# Antibody Fv against the Bacillaceae sporulation protein

Target, sporulation protein from Bacillaceae (possibly one domain of it): MDVSLRYLLESLSNYIDDDEEANEVYVKLKRNSFKNEKDFSKSLSTREIEKMNQIIKNEIHYANEENDEKRSKELNEVYENLF

Starting binder, an antibody Fv (VH, then VL): VH: EVQLQESGPGLVKPSQSLSLTCTVTGYSSTSVYSSNWLRQLPGNKLEWMGYISSSGITIYNPSLKRRISITRDTSKNQFFLQLNSVTTEDTATYYCARGSRDTFSFGEYWGQGTSVTVSS VL: DIQMTQTTSSLSASLGDRVTISCRASQDVYKFLNWYQQKPDGTVKLLIYYATRLASGVPSRFSGSGSGTDYSLTISNLDQDDIATYFCQQDYSSPVTFGGGTKLEIK

Here is the predicted structure of the unmutated complex.
């Protein structure tokens, strides 16, 4: 699994208990082989993409508040491929 | 040097469709960066209309959802706006813009803008 | 939708002045807040992204600050080239939205 997709999977795991759409995307990502973020994003509906976009932005904000530049850069890469 | 240029008709009649082309030159592939359309309405009102992502996925402003279509031709490095059923309220300056991979901004590079008037 | 408010629509200042332009979001935008300069000829340039970060090629006399719902753009040592309209814009939540703009004039 691509390193960026592993960061997305970890980020999603924080939301699966309280967010139905996040859980559905988490399961999709965990059960399927995707080459990269672009292949994964093509499997998503518009609502799923908007939800993922919001989750990724929240995680980037947290990484920035913790001064975790490596995590911030890697999450930004996921964001750029998903938008 | 990345450059964006809008092109299309400057006058459109009410109830018709508005079609614009953004041509991207310099090293900037529409398959790598997001491609955005915006407009500036009277009174300095900037409105984001929507985009097509690097992967080809579109997201539109809900205010335009049923009237807007954004497409691209990656072989020509162009992307397109179609706005259906226009009214005089669609009179604006239209901009295309390219996103960035490291700023979270859709508007690192902007076209010069093209004026479109909707009038009988 | 997140509404962006720039309560000052027009601002007049002298060369060399320091001016501050304010922007308020209707809800937290978590520093996903950008500033743009629109010159009188209509050309648009990104100045500041992520609330405080300077875009490539932008002079350091431009700076951004803020968090939560309240953000500011500061222009120090005001120059004739700074005659423009300045827009804040949030990119935290779709749809992307802009403030109404603040027109800066030299008196």
């Amino acid at each position: 699994m691509d390193v960026s997709l592993r960061y997305l999977l970890e980020s999603l795991s924080n939301y699966i208990d309280d967010d139905e759409e996040a859980n559905e995307v988490y399961v999709k990502l965990k059960r399927n082989s995707f080459k990269n973020e672009k292949d994964f994003s093509k499997s998503l509906s518009t609502r799923e993409i908007e939800k993922m976009n919001q989750i990724i932005k929240n995680e980037i904000h947290y990484a920035n508040e913790e001064n975790d530049e490596k995590r911030s850069k890697e999450l930004n890469e996921v964001y750029e491929n998903l938008f | 040097e990345v450059q964006l240029q809008e092109s299309g008709p400057g006058l459109v009649k009410p109830s018709q469709s508005l079609s614009l082309t953004c041509t991207v030159t310099g090293y900037s592939s529409t398959s790598v960066y997001s491609s955005n359309w915006l407009r500036q309405l009277p009174g300095n009102k900037l409105e984001w209309m929507g985009y097509i992502s690097s992967s080809g996925i579109t997201i539109y402003n809900p205010s335009l959802k049923r009237r807007i279509s954004i497409t691209r031709d990656t072989s020509k490095n162009q992307f397109f706006l179609q706005l259906n059923s226009v009214t005089t309220e669609d009179t604006a300056t239209y901009y295309c813009a390219r996103g960035s991979r490291d700023t979270f901004s859709f508007g690192e590079y902007w076209g010069q803008g093209t004026s479109v008037t909707v009038s009988s | 939708d997140i509404q962006m408010t720039q309560t000052t629509s027009s601002l007049s200042a002298s060369l060399g002045d320091r001016v501050t332009i304010s922007c308020r979001a209707s809800q937290d935008v978590y520093k996903f807040l950008n500033w743009y300069q629109q010159k009188p000829d209509g050309t648009v340039k990104l100045l500041i992204y992520y609330a405080t970060r300077l875009a490539s090629g932008v002079p350091s006399r431009f700076s951004g600050s803020g968090s939560g719902t309240d953000y500011s753009l500061t222009i120090s040592n005001l120059d004739q080239d700074d005659i423009a309209t300045y827009f804040c814009q949030q990119d935290y939540s779709s749809p992307v939205t802009f403030g109404g703009g603040t027109k800066l004039e030299i008196k």

Both the complexes and the binding outcomes described here were predicted by computation, not measured. Numbering runs sequentially along each chain; H: and L: mark the binder's chains, and residues without a prefix belong to the target.

## CDR-L2 and CDR-L1 beside H61 and N64

The first mutant carried L:Y50→F. In the parent sequence, L:Y50 sat in CDR-L2, hydrogen-bonded to H61 and N64 on a target helix and packed against N64. For the L:Y50→F variant, the predicted binding affinity declined sharply, and the parent was kept. The model did not settle on a reliable bound arrangement, so no new contacts can be read. The edit removes only a hydroxyl, which suggests that the polar contacts with H61 and N64 mattered.

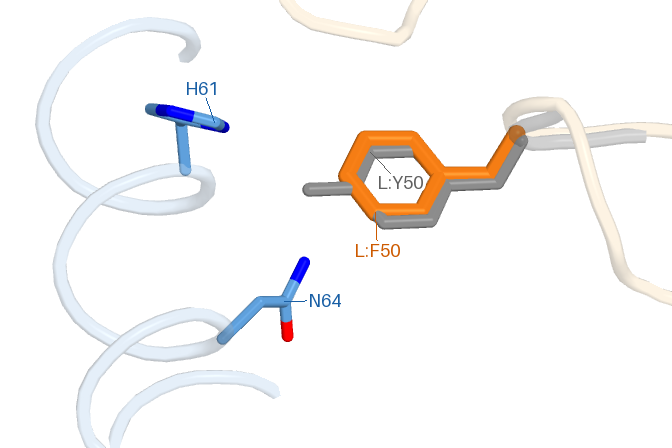
L:Y50→F laid onto the earlier design's pose, with the old side chain in gray, the new one in orange and target residues H61 and N64 in blue. Each close-up shows one of several predicted models, with close polar atoms joined by dashes; the text follows the consensus of the predictions, so the two can differ.

The next edit was L:Y30→F, in CDR-L1. L:Y30 packed on H61 and also hydrogen-bonded to it through its own backbone. L:Y30→F likely left complex formation unaffected, and the parent sequence stayed in place. The phenylalanine kept both contacts in the model. The ring and the backbone are common to both residues, so the tyrosine hydroxyl was probably contributing little here.

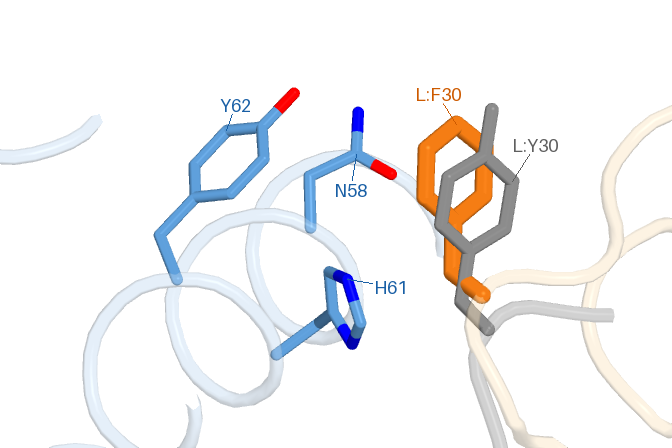
L:Y30→F in close-up, with target residues N58, H61 and Y62.

## CDR-H2 along K38, I49 and F83

On the heavy chain, H:S54→T was tried in CDR-H2, where the serine made only slight contact with K38 and E80. Checked in silico, the mutant looked like a wash and was not adopted. The threonine had no lasting contact with the target. Since the serine had little to lose, a small change in size with the hydroxyl retained would be expected to matter little.

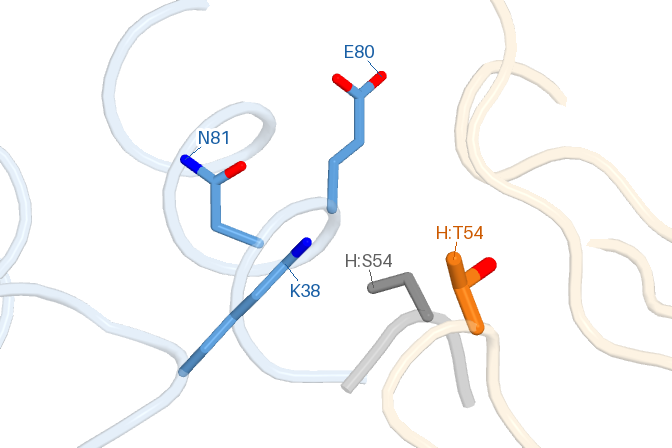
H:S54→T in close-up, with target residues K38, E80 and N81.

One position earlier came H:S53→N. The serine packed on F83, the last residue of the target. The mutant's engagement with the target likely remained steady, so the edit was not kept. The asparagine side chain formed a hydrogen bond to the backbone of F83, and H:V32 began packing on E80. These gains did not add up to a predicted improvement, and the contacts don't show why.

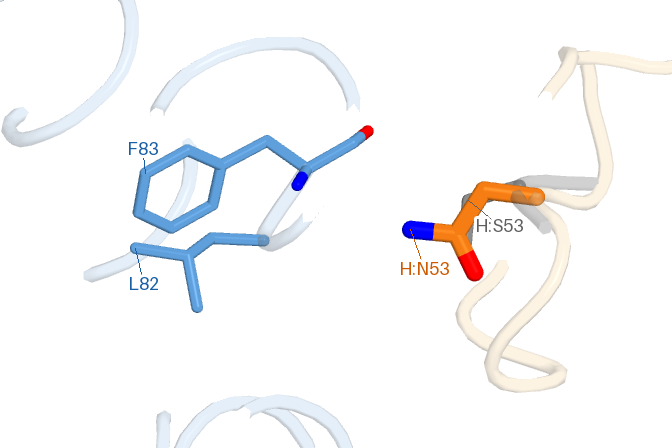
H:S53→N in close-up, with target residues L82 and F83.

H:I59→F followed, at the far end of the same loop. H:I59 lay close to T46, I49 and E50 without touching any of them firmly. With the phenylalanine, the predicted hold of the binder on the target loosened, and the edit was dropped. The new ring did pack on I49, while H:R101 lost its backbone hydrogen bond to N76. The extra packing evidently did not pay for itself; the larger side chain may simply have fitted poorly.

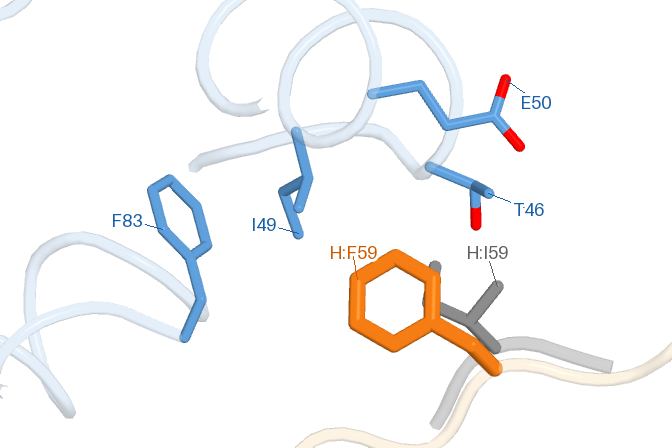
H:I59→F in close-up, with target residues T46, I49, E50 and F83.

## CDR-L3 at Q54 and N58, and H:S53 again

L:Y92→G replaced a heavily engaged CDR-L3 residue. L:Y92 hydrogen-bonded to Q54 and N58 through its side chain and to Q54 through its backbone, and packed on Q54 and K57. Basically, the edit pushed predicted binding far downward, and the parent sequence was retained. No dependable pose emerged from the model. Glycine has no side chain to pack or to bond with Q54 and N58, which probably accounts for much of the loss.

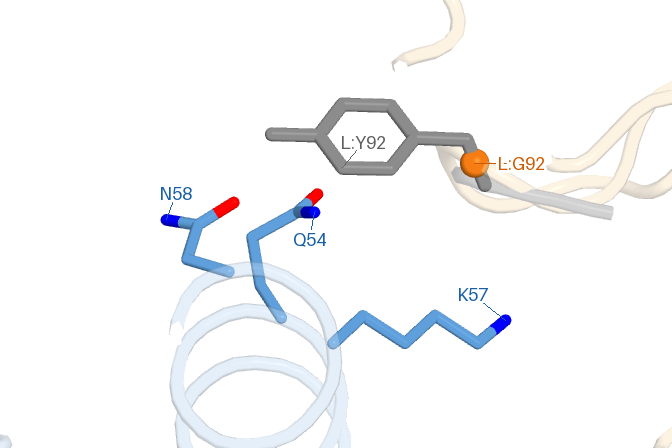
L:Y92→G laid onto the earlier design's pose, with target residues Q54, K57 and N58.

H:S53→Y returned to the serine that packed on F83, this time with a large aromatic side chain. For this variant, the predicted binding affinity held steady, and the parent was unchanged. The tyrosine still packed on F83. Nearby, the H:S54 side chain and the H:S55 backbone each gained a hydrogen bond to the backbone of F83, while H:R101 again lost its backbone bond to N76. Gains and loss may have offset one another; with asparagine also neutral here, the position seems tolerant.

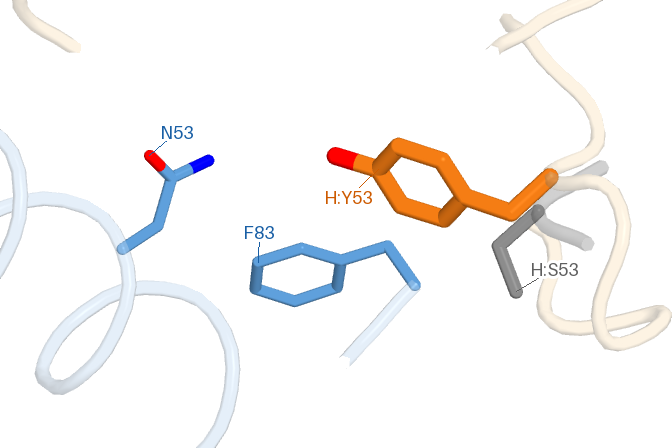
H:S53→Y in close-up, with target residues N53 and F83.

## CDR-L1 from E65 to K57

L:K31→I exchanged a charged side chain for a greasy one. The lysine formed a salt bridge with E65. The edit likely disfavored complex formation, and strongly so; it was not carried forward. The mutant's complex could not be modeled with confidence. Isoleucine cannot pair with the negative charge of E65, so the lost salt bridge is the most plausible cause.

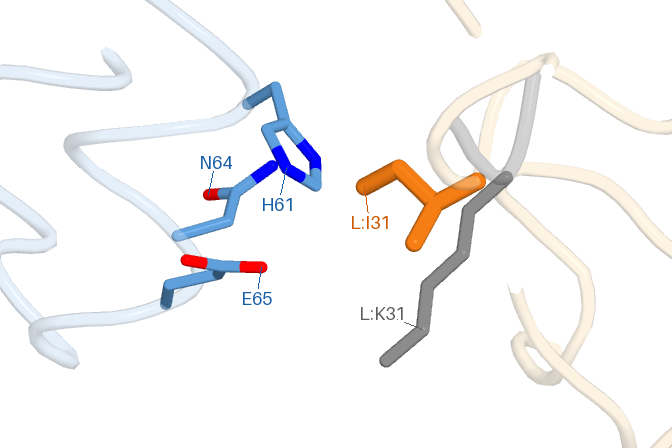
L:K31→I in close-up, with target residues H61, N64 and E65.

Next door, L:F32→L was tested. The phenylalanine packed on K57 and I60. Checked in silico, the mutant looked like a severe binder downgrade, and the parent sequence stayed. Again the model gave no trustworthy placement. Leucine is also hydrophobic, so greasiness alone was apparently not enough; the flat aromatic ring was probably what suited K57 and I60.

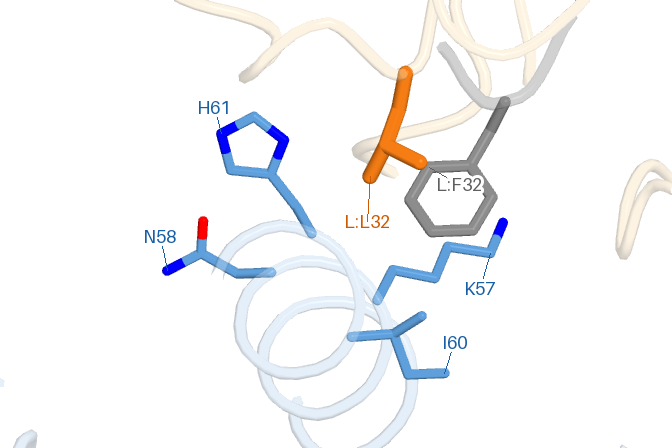
L:F32→L in close-up, with target residues K57, N58, I60 and H61.

L:Y30→D then revisited the tyrosine that packed on H61 and bonded to it through its backbone. The mutant's engagement with the target likely faded badly, and the edit was discarded. The bound arrangement was too uncertain to interpret. Phenylalanine had been tolerated here, so the trouble probably lies in losing the aromatic ring, in adding a negative charge, or in both.

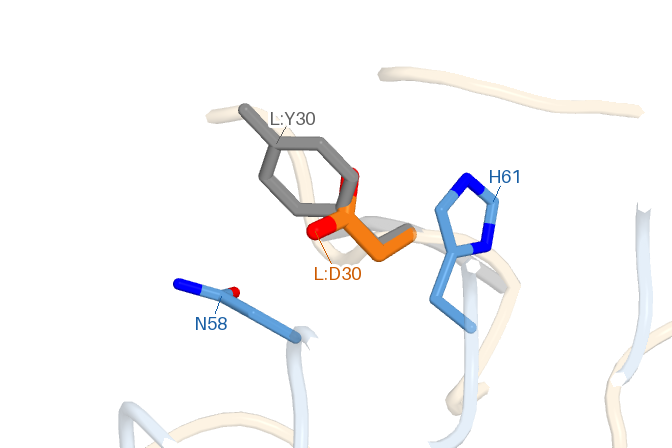
L:Y30→D in close-up, with target residues N58 and H61.

## CDR-L3 at Q54, and H:S55 near K38

L:Y92→S tried a small polar residue where the tyrosine bonded to Q54 and N58 and packed on Q54 and K57. With serine, the predicted hold of the binder on the target loosened greatly, and the parent remained. No firm pose was recovered. Serine keeps a hydroxyl but not the ring or the length of tyrosine, which suggests that a hydroxyl by itself does not suffice.

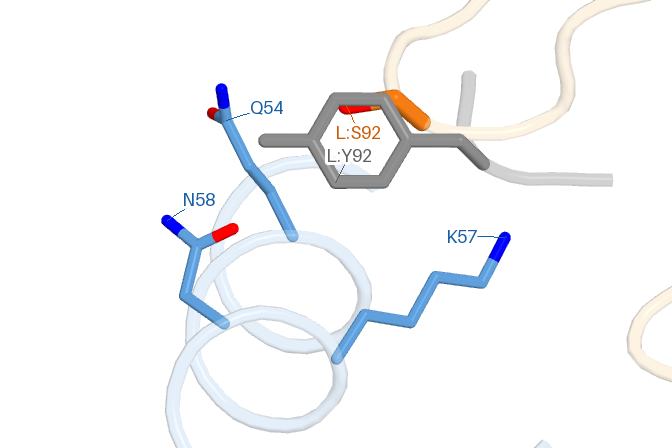
L:Y92→S in close-up, with target residues Q54, K57 and N58.

H:S55→W put a very large side chain into CDR-H2, where the serine packed on K38. Basically, the edit pushed predicted binding nowhere, and it was not kept. The tryptophan packed on K38 and N81, and its side chain hydrogen-bonded to the backbone of N81; H:I59 also began packing on I49. The contacts alone don't explain why this larger footprint brought no predicted benefit.

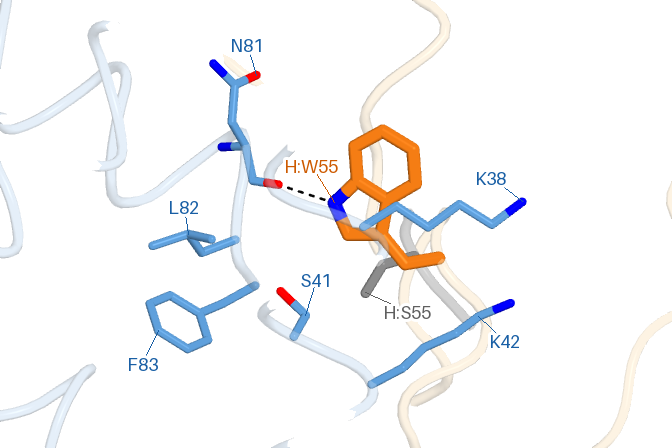
H:S55→W in close-up, with target residues K38, S41, K42, N81, L82 and F83.

## L:Y50 and L:Y92 with threonine

L:Y50→T went back to the CDR-L2 tyrosine that hydrogen-bonded to H61 and N64. For this variant, the predicted binding affinity declined, though less drastically than with phenylalanine, and the parent was retained. The model offered no reliable contacts. Threonine has a hydroxyl but is much shorter and has no ring, so it probably could not replace the tyrosine's reach. Together the two mutants hint that both the polar group and the size count.

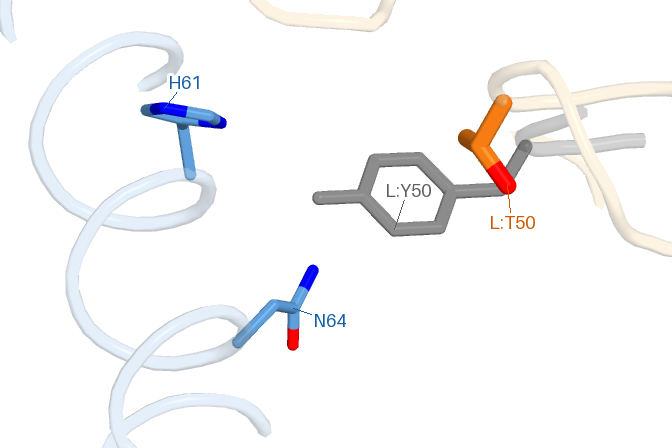
L:Y50→T in close-up, with target residues H61 and N64.

L:Y92→T made a similar exchange in CDR-L3, at the tyrosine engaged with Q54, N58 and K57. It likely disfavored complex formation by a wide margin, and the parent sequence stood. As with glycine and serine, the complex did not resolve into a confident pose. All three replacements lack the large aromatic ring, and the two that carry a hydroxyl fared no better in kind.

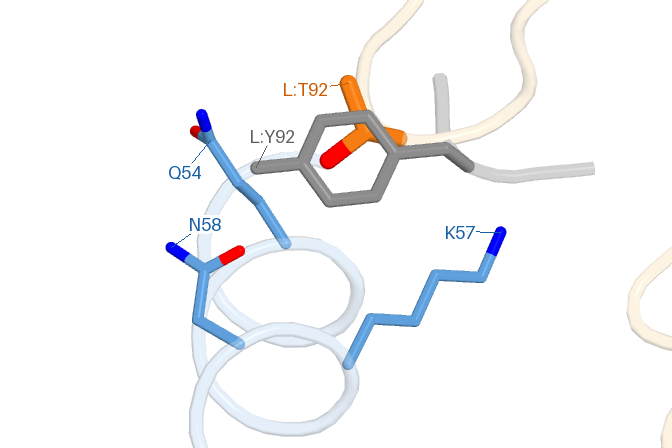
L:Y92→T in close-up, with target residues Q54, K57 and N58.

## CDR-H3 at E80, and H:Y51 near F83

H:D102→T changed an aspartate in CDR-H3 that only grazed E80. Checked in silico, it looked like a wash, and the parent was left alone. The threonine made the same slight contact, and H:R101 lost its backbone hydrogen bond to N76. Removing a negative charge beside the acidic E80 might have been expected to help, but here it made no predicted difference.

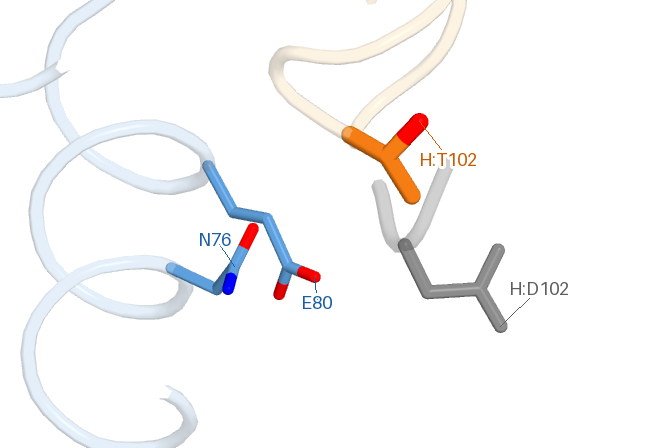
H:D102→T in close-up, with target residues N76 and E80.

H:Y51→E replaced a CDR-H2 tyrosine lying loosely against N53 and F83. The mutant's engagement with the target likely remained steady, and the edit was not adopted. The glutamate had no stable contact. Elsewhere, the H:S55 side chain bonded to the backbone of F83, and the H:R101 side chain bonded to the backbone of Y79 and packed on Y79. In exchange, H:R101 lost its backbone bond to N76, H:F104 its packing on N76, and L:F32 its packing on I60. The rearrangements may roughly have cancelled.

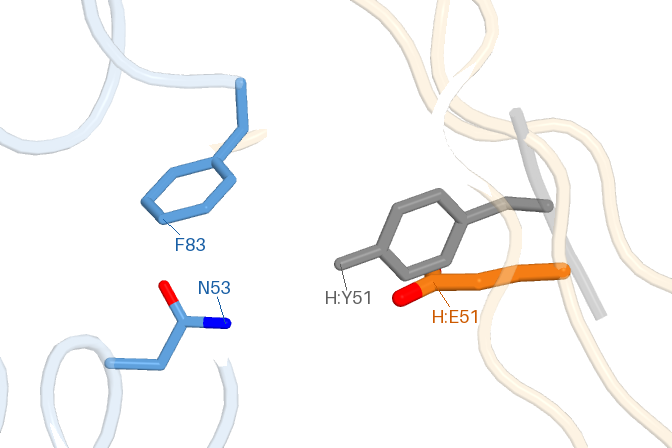
H:Y51→E in close-up, with target residues N53 and F83.

## L:D91 at K57, and H:D102 at E80

L:D91→W altered a CDR-L3 aspartate that formed a salt bridge with K57 and a backbone hydrogen bond to the same residue. With tryptophan, the predicted hold of the binder on the target tightened, and this mutant became the new parent sequence. The backbone bond survived, and the tryptophan packed on K57 and Y79. L:Y92 gained a backbone bond to K57, while H:R101 lost its own to N76. The broad aromatic surface probably more than made up for the missing salt bridge.

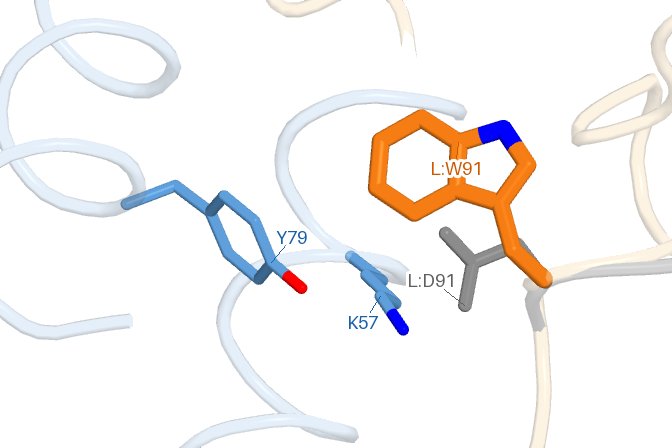
L:D91→W in close-up, with target residues K57 and Y79.

H:D102→G was made on that new parent, in which H:D102 had no steady contact with the target. Basically, the edit pushed predicted binding upward, and it too was carried forward. The glycine backbone hydrogen-bonded to E80, while H:S55 lost its packing on K38. Threonine had also removed the charge, without a predicted gain, although in the earlier parent. The absence of a side chain may therefore be what let the backbone approach E80.

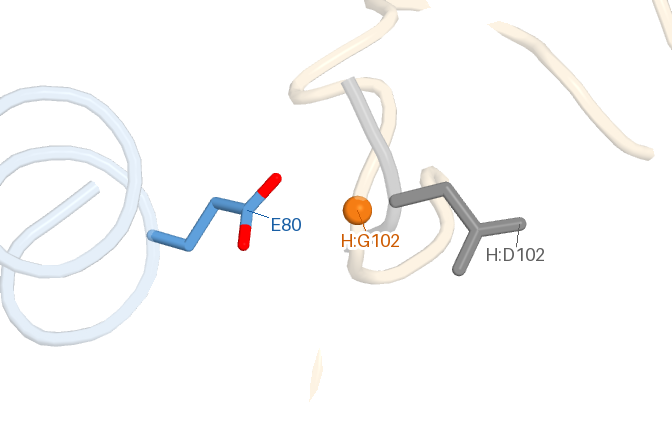
H:D102→G in close-up, with target residue E80.

## The final interface

The best design overall combined L:D91→W and H:D102→G. It was predicted to bind far better than the starting binder, with moderate confidence in the modeled interface.

Final binder (VH, then VL): VH: EVQLQESGPGLVKPSQSLSLTCTVTGYSSTSVYSSNWLRQLPGNKLEWMGYISSSGITIYNPSLKRRISITRDTSKNQFFLQLNSVTTEDTATYYCARGSRGTFSFGEYWGQGTSVTVSS VL: DIQMTQTTSSLSASLGDRVTISCRASQDVYKFLNWYQQKPDGTVKLLIYYATRLASGVPSRFSGSGSGTDYSLTISNLDQDDIATYFCQQWYSSPVTFGGGTKLEIK

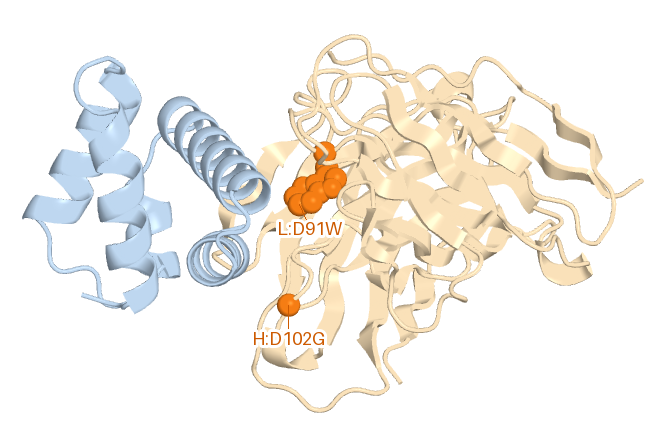
The whole final complex, with the target in pale blue, the binder in pale orange and the side chains that differ from the start as orange spheres.

## What this target wants from a binder

The predictions favor a light chain that lays aromatic and polar side chains along the target's helices. L:Y92 is best left as tyrosine: glycine, serine and threonine all did very badly against Q54, N58 and K57. L:Y50 appears to need both its hydroxyl and its size near H61 and N64. L:Y30 accepts phenylalanine but not aspartate, so an aromatic ring over H61 is the safe choice. L:F32 should stay aromatic over K57 and I60, since leucine failed, and L:K31 should keep a positive charge facing E65; each of these rests on a single substitution. At L:91, a broad aromatic residue over K57 and Y79 was predicted to beat a salt bridge.

The heavy chain gives more latitude. H:Y51, H:S53, H:S54 and H:S55 took the tested changes without a predicted gain or loss, so added bulk or extra hydrogen bonds there should not be assumed to help. H:I59 is the exception in this loop, and phenylalanine is best avoided there. At H:102, glycine is favored beside E80, while threonine was neutral in the earlier parent. H:I57, packed on S41, I49 and F83, and H:F104, packed on I60 and N76, look like useful hydrophobic anchors, but neither was varied, so their importance remains untested.